# Substitutions in a minibinder against Armatimonas MutT

The target is the NUDIX-family 8-oxo-dGTP pyrophosphatase MutT from Armatimonas, possibly one domain of the protein.

Target sequence: MPTFPTRPPNSVQVVLWDGDGRVLLQKREDFRLWSLPGGGIESGETPEDAAVREVREETGLAITVERCVGFYWRPDLPGGGALIQVYLGRVVGKVGESGWESVAVDWFPLDKLPRSVPGWTRTVLTDAVVGGAPVRRIQRLPLWKAWLVRLLYALRSLRNRLMRRG

Starting binder sequence: SPLVEEIKKVKDTDLEKAAALLVELYDQLVEEGKDFEEMQSVFSEIFTENDPSLQKIYKIVLKKANQ

Predicted structure:
């Protein structure tokens, strides 16, 4: 059984509520998944600062961080896995347009999430609704699906490289 | 799909050709606006549970992506 890593998180995500039971999701250009806004933590950046920056870059929204929802270890993702710190945030304004990597940004009722929202994200949303102390979760895939996901990411990388050259 | 069928035909015997065809299939699905779940469904037609070619082809694709 994999153990929870002792290293700091390498990425963040943010749960944003609209007050009417809706969550903000973004649809990324690659894979066309609806996911939580977020991304990698940059060198010298706190996880909270990364969360504010990523939301601004991807959605054009200014936020404050209200609390940590939890830490999510996804060992099956490329690059030795993703350790994601998830925050609950509050929108305080709009400062720009959605980012260049986002196809769409929209609010979805929790009971009518798009089909493409992964189970990993649905668990995070449930944790955010429940509240309480930050959770620590290991989010695994069945082995063959983990390899399929790796293949899809590698194909994306190869296609992106070929598109830049061609 | 003819591309899916061709990949199924060669994935166990010509890994380099299978990798090239998978890039083509991936590109086709992107152009069609398929989401991740839809892509997984298509790729699951090609690669069954415990398919020995999956890891081998992944390594070929990854190597090409890093060149």
């Amino acid at each position: 059984m994999p153990t929870f890593p002792t290293r700091p998180p390498n990425s963040v995500q943010v749960v944003l509520w609209d007050g009417d039971g809706r969550v903000l999701l973004q649809k990324r250009e690659d894979f066309r998944l609806w996911s939580l806004p977020g991304g990698g933590i940059e060198s010298g950046e706190t996880p909270e600062d990364a969360a504010v920056r990523e939301v601004r870059e991807e959605t054009g929204l200014a936020i404050t961080v209200e609390r940590c929802v939890g830490f999510y270890w996804r060992p099956d993702l490329p690059g030795g896995g993703a350790l994601i710190q998830v925050y609950l945030g509050r929108v305080v304004g709009k400062v720009g347009e959605s980012g260049w990597e986002s196809v769409a940004v929209d609010w979805f009722p929790l009971d009518k999430l798009p089909r493409s929202v992964p189970g990993w994200t649905r668990t995070v949303l449930t944790d955010a609704v429940v509240g309480g102390a930050p959770v620590r979760r290991i989010q695994r895939l069945p082995l063959w699906k983990a390899w399929l996901v790796r293949l899809l990411y590698a194909l994306r990388s190869l296609r992106n490289r070929l598109m830049r050259r061609g | 799909s003819p591309l899916v069928e061709e990949i199924k035909k060669v994935k166990d015997t010509d890994l380099e050709k299978a990798a090239a065809l998978l890039v083509e299939l991936y590109d086709q699905l992107v152009e069609e606006g398929k989401d991740f779940e839809e892509m997984q469904s298509v790729f699951s037609e090609i690669f069954t549970e415990n398919d020995p070619s999956l890891q081998k082809i992944y390594k070929i694709v990854l190597k090409k992506a890093n060149q």

Every structure and effect reported here is predicted by computation, not measured.

## Y26E, V30K and F36V

With Y26E, V30K and F36V, the binder is expected to bind less tightly than the starting design, the initial baseline. In helix 2, Glu26 forms a salt bridge with target Arg159 but loses the tyrosine's contacts with Phe31 and Arg156, while Lys30 brings a like charge near Arg159. In helix 3, Val36 loses contact with target Leu152 and a backbone hydrogen bond to Phe31. Lost aromatic packing and repulsion plausibly outweigh the new bridge.

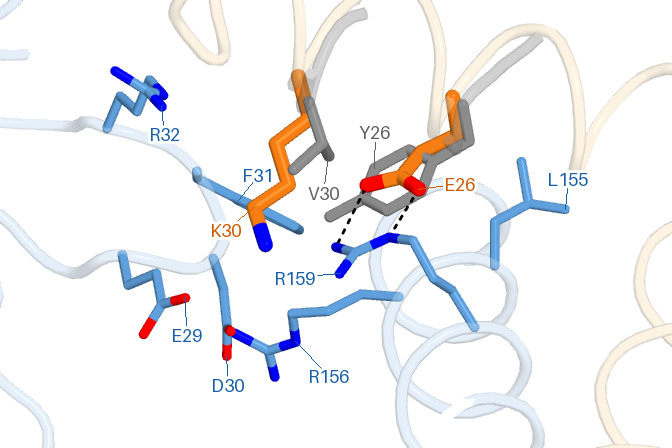
Y26E and V30K near target Phe31, Leu155, Arg156 and Arg159, with old side chains gray, new ones orange and target residues blue. Only one of the repeated predictions is pictured each time, with dashes for its possible hydrogen bonds; only those that persist from model to model count as bonds in the text.

## E31R, F43W and E49D

E31R, F43W and E49D are probably neutral together, and the baseline stands. Arg31 gives up a salt bridge to target Arg159, and Asp49 still meets target Trp144. In helix 3, Trp43 exchanges target Leu151 for Leu148, remaining on a leucine-rich surface suited to either aromatic ring.

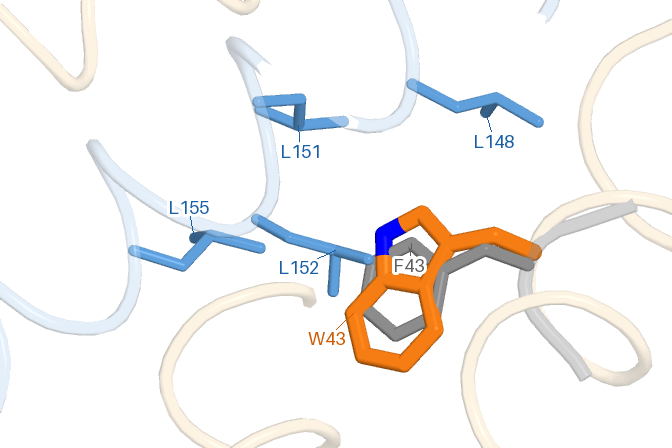
F43W beside target Leu148, Leu151, Leu152 and Leu155.

## E37F, S44A and T48P

With E37F, S44A and T48P, predicted binding improves greatly, and this candidate becomes the baseline. In helix 3, Glu37 only grazes the target, whereas Phe37 rests against target Leu33, Ser116, Val117 and Pro118. Ala44 makes marginal contact and Pro48 none that persists. Covering this largely nonpolar patch is the likeliest source of the gain, although it is not tested separately.

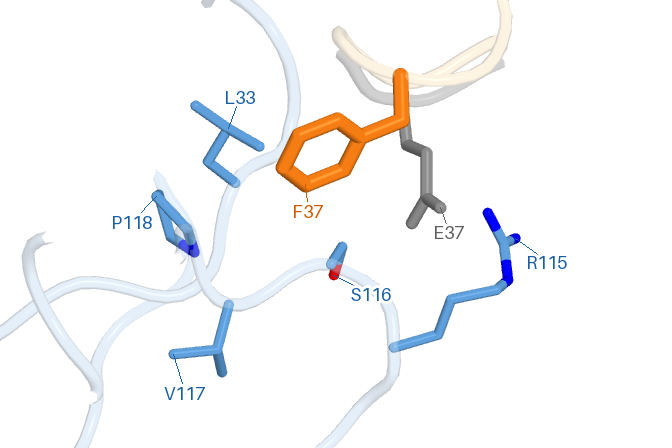
E37F beside target Leu33 and the Arg115–Pro118 loop.

## L22K, L62A and A65G

The predicted effect of L22K, L62A and A65G is strongly unfavorable, and they are discarded. Binder Leu22 and Ala65 originally contact target Leu155 and Leu158, respectively. The candidate adopts a different pose, with Lys22 at target Thr46 and Asp49, Ala62 at target Arg56, and Gly65 disengaged. Losing nonpolar surface may undermine the original arrangement.

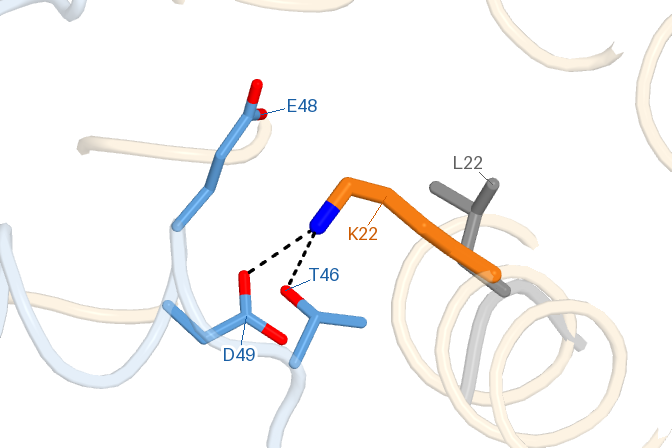
L22K near target Thr46, Glu48 and Asp49, with the old binder overlaid on the new pose.

## D27R and Y58V

With D27R and Y58V, the binder is expected to bind about as tightly, so the baseline is unchanged. Arg27 loses the salt bridge to target Arg159. In helix 4, Val58 keeps target Trp147, Arg150 and Leu151, while binder Leu62 takes over the contact with Ala154, perhaps compensating for the smaller side chain.

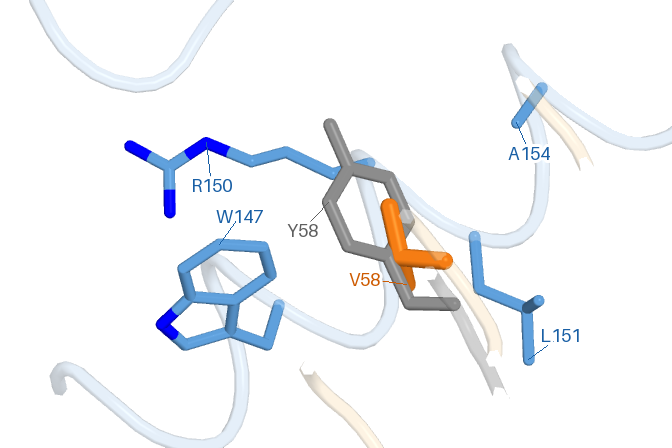
Y58V beside target Trp147, Arg150, Leu151 and Ala154.

## Y26F, D35L and F43L

Y26F, D35L and F43L probably make a much worse binder and are not kept. Phe26 preserves the tyrosine's contacts, and Leu43 no longer reaches target Leu155. Loop residue Leu35 loses the aspartate's salt bridge to target Arg115 and its packing against Arg32, suggesting that this basic site suits an acid better.

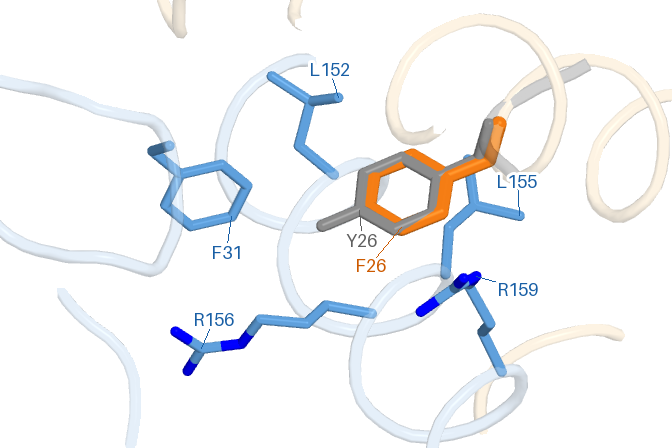
Y26F beside target Phe31, Leu152, Leu155, Arg156 and Arg159.

## D35N, M39Y and Q40L

With D35N, M39Y and Q40L, predicted binding deteriorates sharply, and the baseline stays. Tyr39 adds contact with target Phe31, and Leu40 with target Leu148. Asn35, however, loses the bridge to target Arg115, and binder Phe37 parts from target Leu33. Asparagine resembles aspartate in size, so the missing charge is a plausible cause.

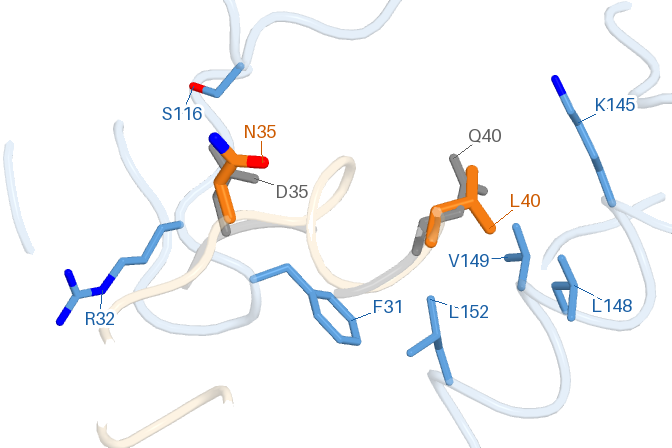
D35N and Q40L near target Phe31, Arg32, Ser116, Leu148 and Leu152.

## K34M and Q55E

The predicted effect of K34M and Q55E is unfavorable, and the pair is dropped. Loop residue 34 still only brushes target Arg32, and residue 55 still lies against target Trp147. The contacts do not explain the decline.

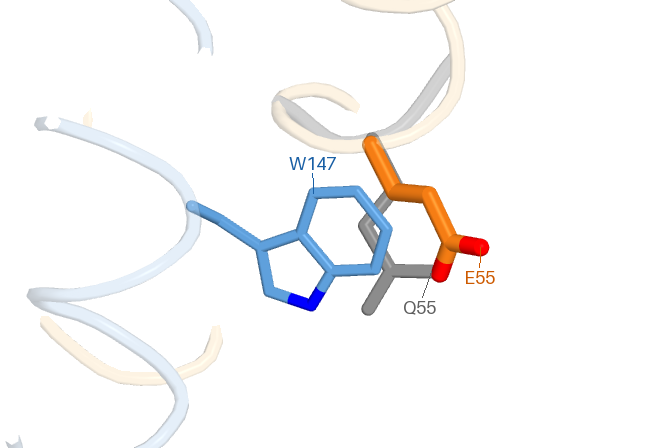
Q55E beside target Trp147.

## F37Y, F47Y and Y58H

With F37Y, F47Y and Y58H, binding is expected to be about as tight, and the baseline is retained. Tyr37 keeps the phenylalanine's contacts except target Val117. Tyr47 trades target Leu148 for a backbone hydrogen bond to Trp144, and His58 loses target Leu151 and Ala154. The Asp35 bridge to target Arg115 also lapses, but new packing by binder Gln40, Ala44 and Ile57 may offset these losses.

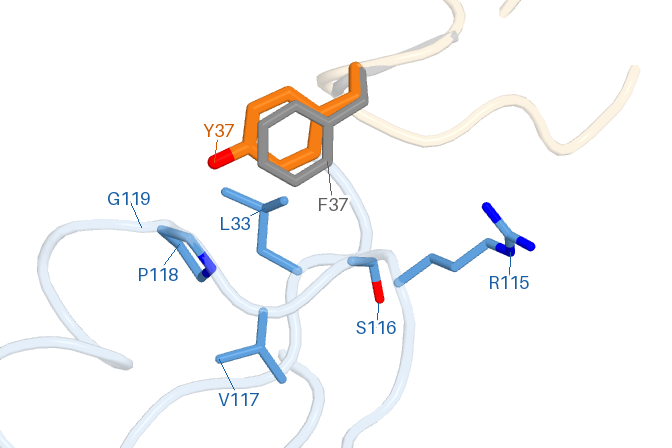
F37Y beside target Leu33 and Arg115–Gly119.

## Y26K, G33A and L54A

Y26K, G33A and L54A probably give a much worse binder and are set aside. No reliable pose emerges, so the new contacts are unknown. In the baseline, Tyr26 lies near target Arg156 and Arg159, which could repel lysine, and Leu54 covers target Trp147, Leu148 and Leu151, which alanine would struggle to span. Binder Gly33 lies at the interface's edge.

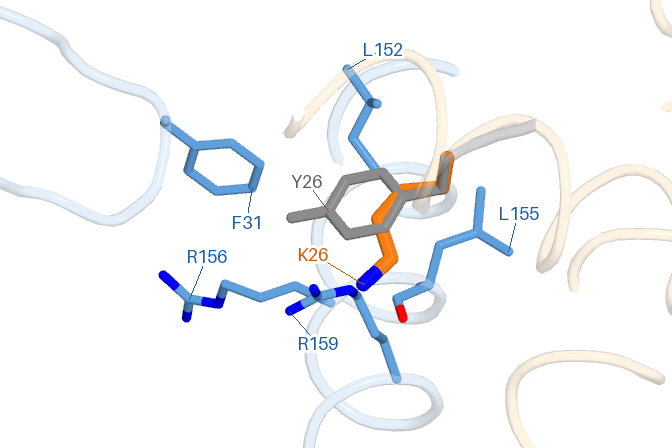
Y26K overlaid on the earlier pose, near target Phe31, Leu155, Arg156 and Arg159.

## E38Y and L54V

With E38Y and L54V, predicted binding falls steeply, leaving the baseline in place. Tyr38 loses the glutamate's salt bridge to target Arg115, and the bridge from binder Asp35 disappears too. The shorter Val54 misses target Leu148. Either the lost charge pairing or the reduced packing could be responsible.

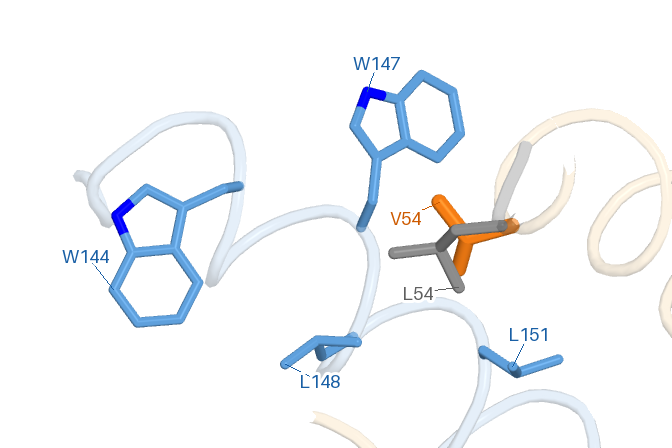
L54V beside target Trp144, Trp147, Leu148 and Leu151.

## V30D and F47W

The predicted effect of V30D and F47W is unfavorable, and neither is kept. Asp30 forms salt bridges with target Arg32 and Arg159 in place of valine's packing, and Trp47 retains target Leu148 and Leu151. Elsewhere, binder Tyr26 loses target Leu152 and binder Glu49 loses target Trp144. The new bridges may not repay the cost of desolvating an acid.

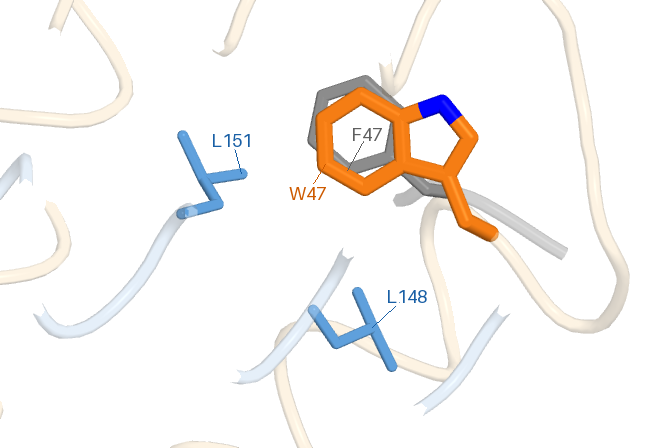
F47W beside target Leu148 and Leu151.

## Y26T and Q67V

With Y26T and Q67V, the binder is expected to bind less tightly, so the baseline holds. Thr26 retains only target Leu155 from the tyrosine's broad footprint, consistent with a preference for a large ring. Terminal Val67 loses a backbone hydrogen bond to target Arg161, and the Asp35 bridge to target Arg115 also goes.

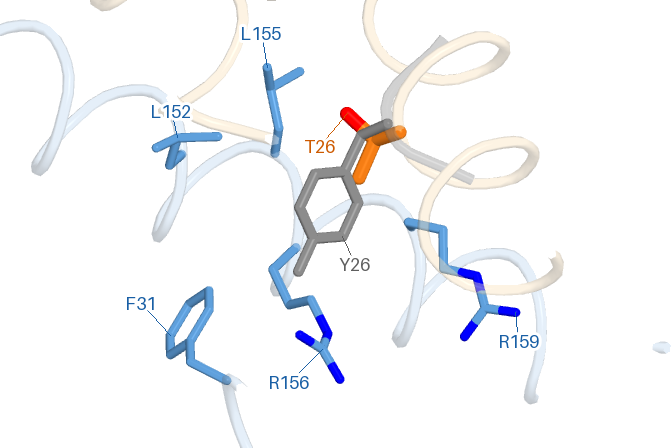
Y26T near target Phe31, Leu152, Leu155, Arg156 and Arg159.

## F36M and F43L

F36M and F43L probably give a better binder, which becomes the baseline. Met36 keeps the backbone hydrogen bond to target Phe31 and exchanges Val149 and Leu152 for Tyr153. Leu43 retains target Leu151 and Leu152, while binder Ala44 and Phe47 engage target Trp144. Less bulky side chains may let helix 3 settle better. F43L is thus unlikely to explain, by itself, the earlier decline alongside Y26F and D35L.

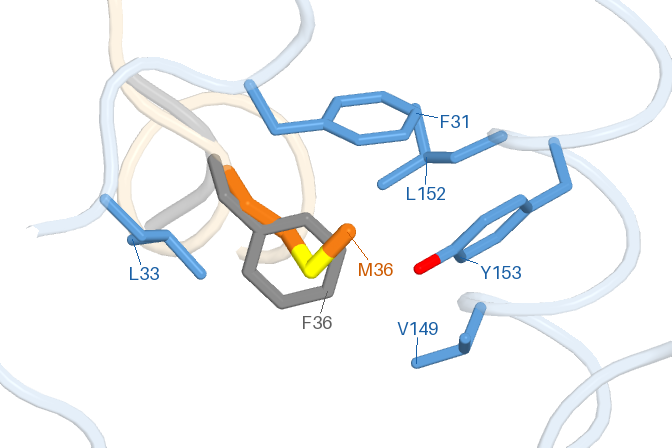
F36M beside target Phe31, Leu33, Val149, Leu152 and Tyr153.

## Q40L, Q55E and K64R

With Q40L, Q55E and K64R, predicted binding is essentially unchanged, and the baseline remains. Leu40 turns glancing contacts with target Leu148, Val149 and Leu152 into firm ones, without evident net benefit. Glu55 and Arg64 keep target Trp147 and Leu158, respectively.

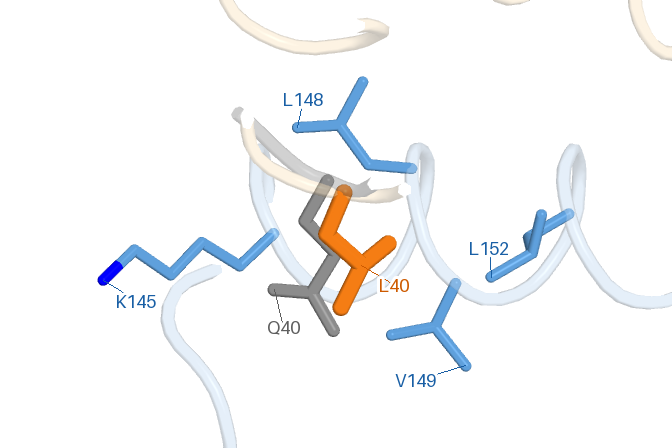
Q40L beside target Lys145, Leu148, Val149 and Leu152.

## D35Y, L62R and A65D

The predicted effect of D35Y, L62R and A65D is strongly unfavorable, and they are rejected. Arg62 meets target Ala154, Asp65 gains hydrogen bonds to target Ser157 and Arg161, and Tyr35 gains one to target Lys27. However, binder positions 35 and 38 both lose their bridges to target Arg115, which the hydrogen bonds apparently cannot replace.

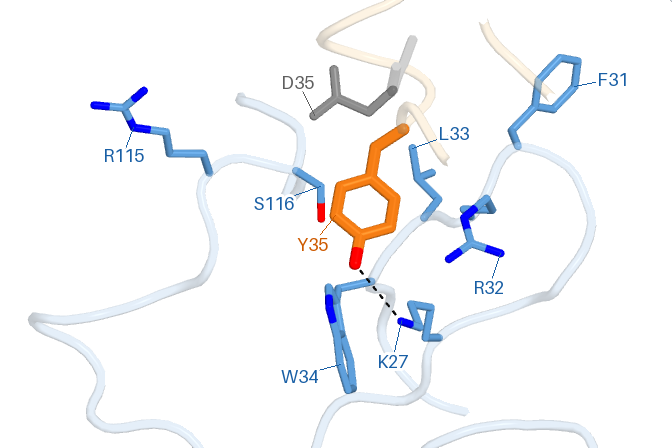
D35Y near target Lys27, Arg32, Arg115 and Ser116.

## Q55E and I57V

With Q55E and I57V, the binder is expected to bind about as tightly, and the baseline is kept. Glu55 still meets target Trp147, and residue 57 has no lasting target contact in either form. Binder Glu38 loses its bridge to target Arg115, but Asp35 keeps its own. The tolerance of Q55E here hints that K34M drove the earlier decline.

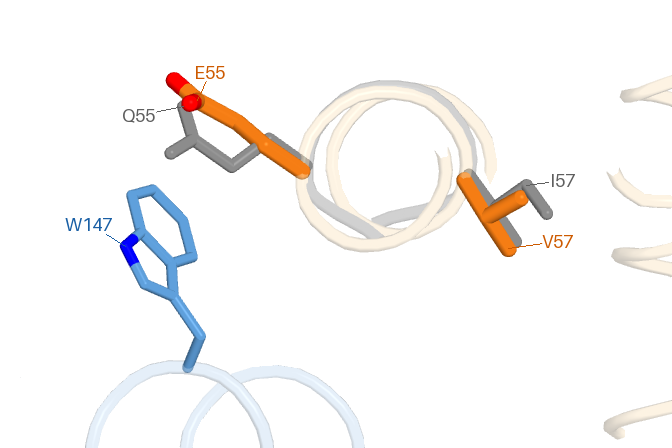
Q55E and I57V, with target Trp147.

## D27S, D35T and F37I

D27S, D35T and F37I probably yield a much worse binder and are not adopted. Ser27 replaces a salt bridge to target Arg159 with a hydrogen bond. Thr35 and binder Glu38 lose their bridges to target Arg115, and Ile37 only skims the patch that phenylalanine covers. Both charge pairing and aromatic packing suffer, so their contributions cannot be separated.

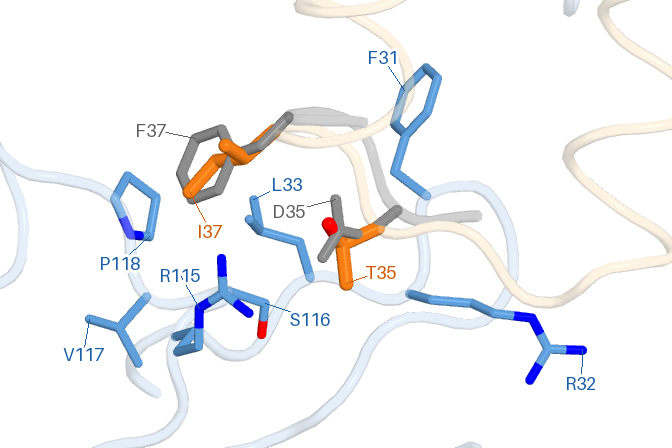
F37I and D35T near target Arg32, Leu33 and Arg115–Pro118.

## Final design

The best design carries F36M, E37F, F43L, S44A and T48P. It has a confidently modelled interface and is predicted to bind far better than the start.

Final sequence: SPLVEEIKKVKDTDLEKAAALLVELYDQLVEEGKDMFEMQSVLAEIFPENDPSLQKIYKIVLKKANQ

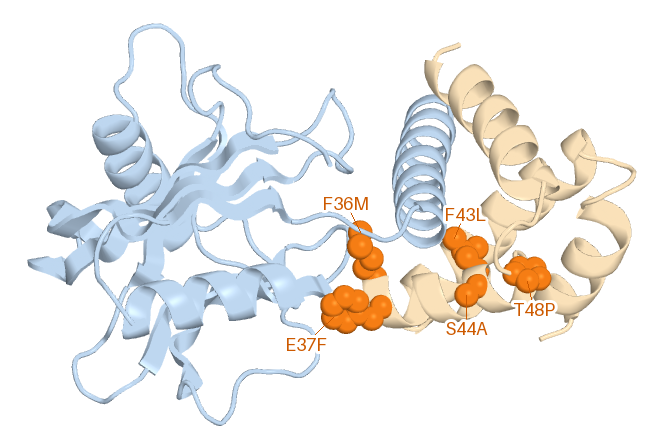
The final complex, with the target pale blue, the binder pale orange and substituted side chains as orange spheres.

## What the predictions favor

The predictions favor nonpolar coverage of the target's Trp144–Leu158 helical face by binder Leu22, Leu43, Phe47, Leu54 and Val61, with a large ring at binder position 26 near target Leu155, Arg156 and Arg159. Binder Met36 suits target Phe31, Leu33 and Tyr153, and an aromatic residue at 37 suits target Leu33 and Ser116–Pro118. Acids at binder positions 35 and 38 complement target Arg115, and every candidate replacing either is predicted to be much worse.

Binder positions 55, 57, 58 and 64 appear more tolerant, and salt bridges to target Arg159 seem less important. The predictions argue against lysine at 22, 26 or 30, small side chains at 26 or 54, and giving up packing for extra polar contacts. Because every candidate combines substitutions, these single-position preferences remain inferences.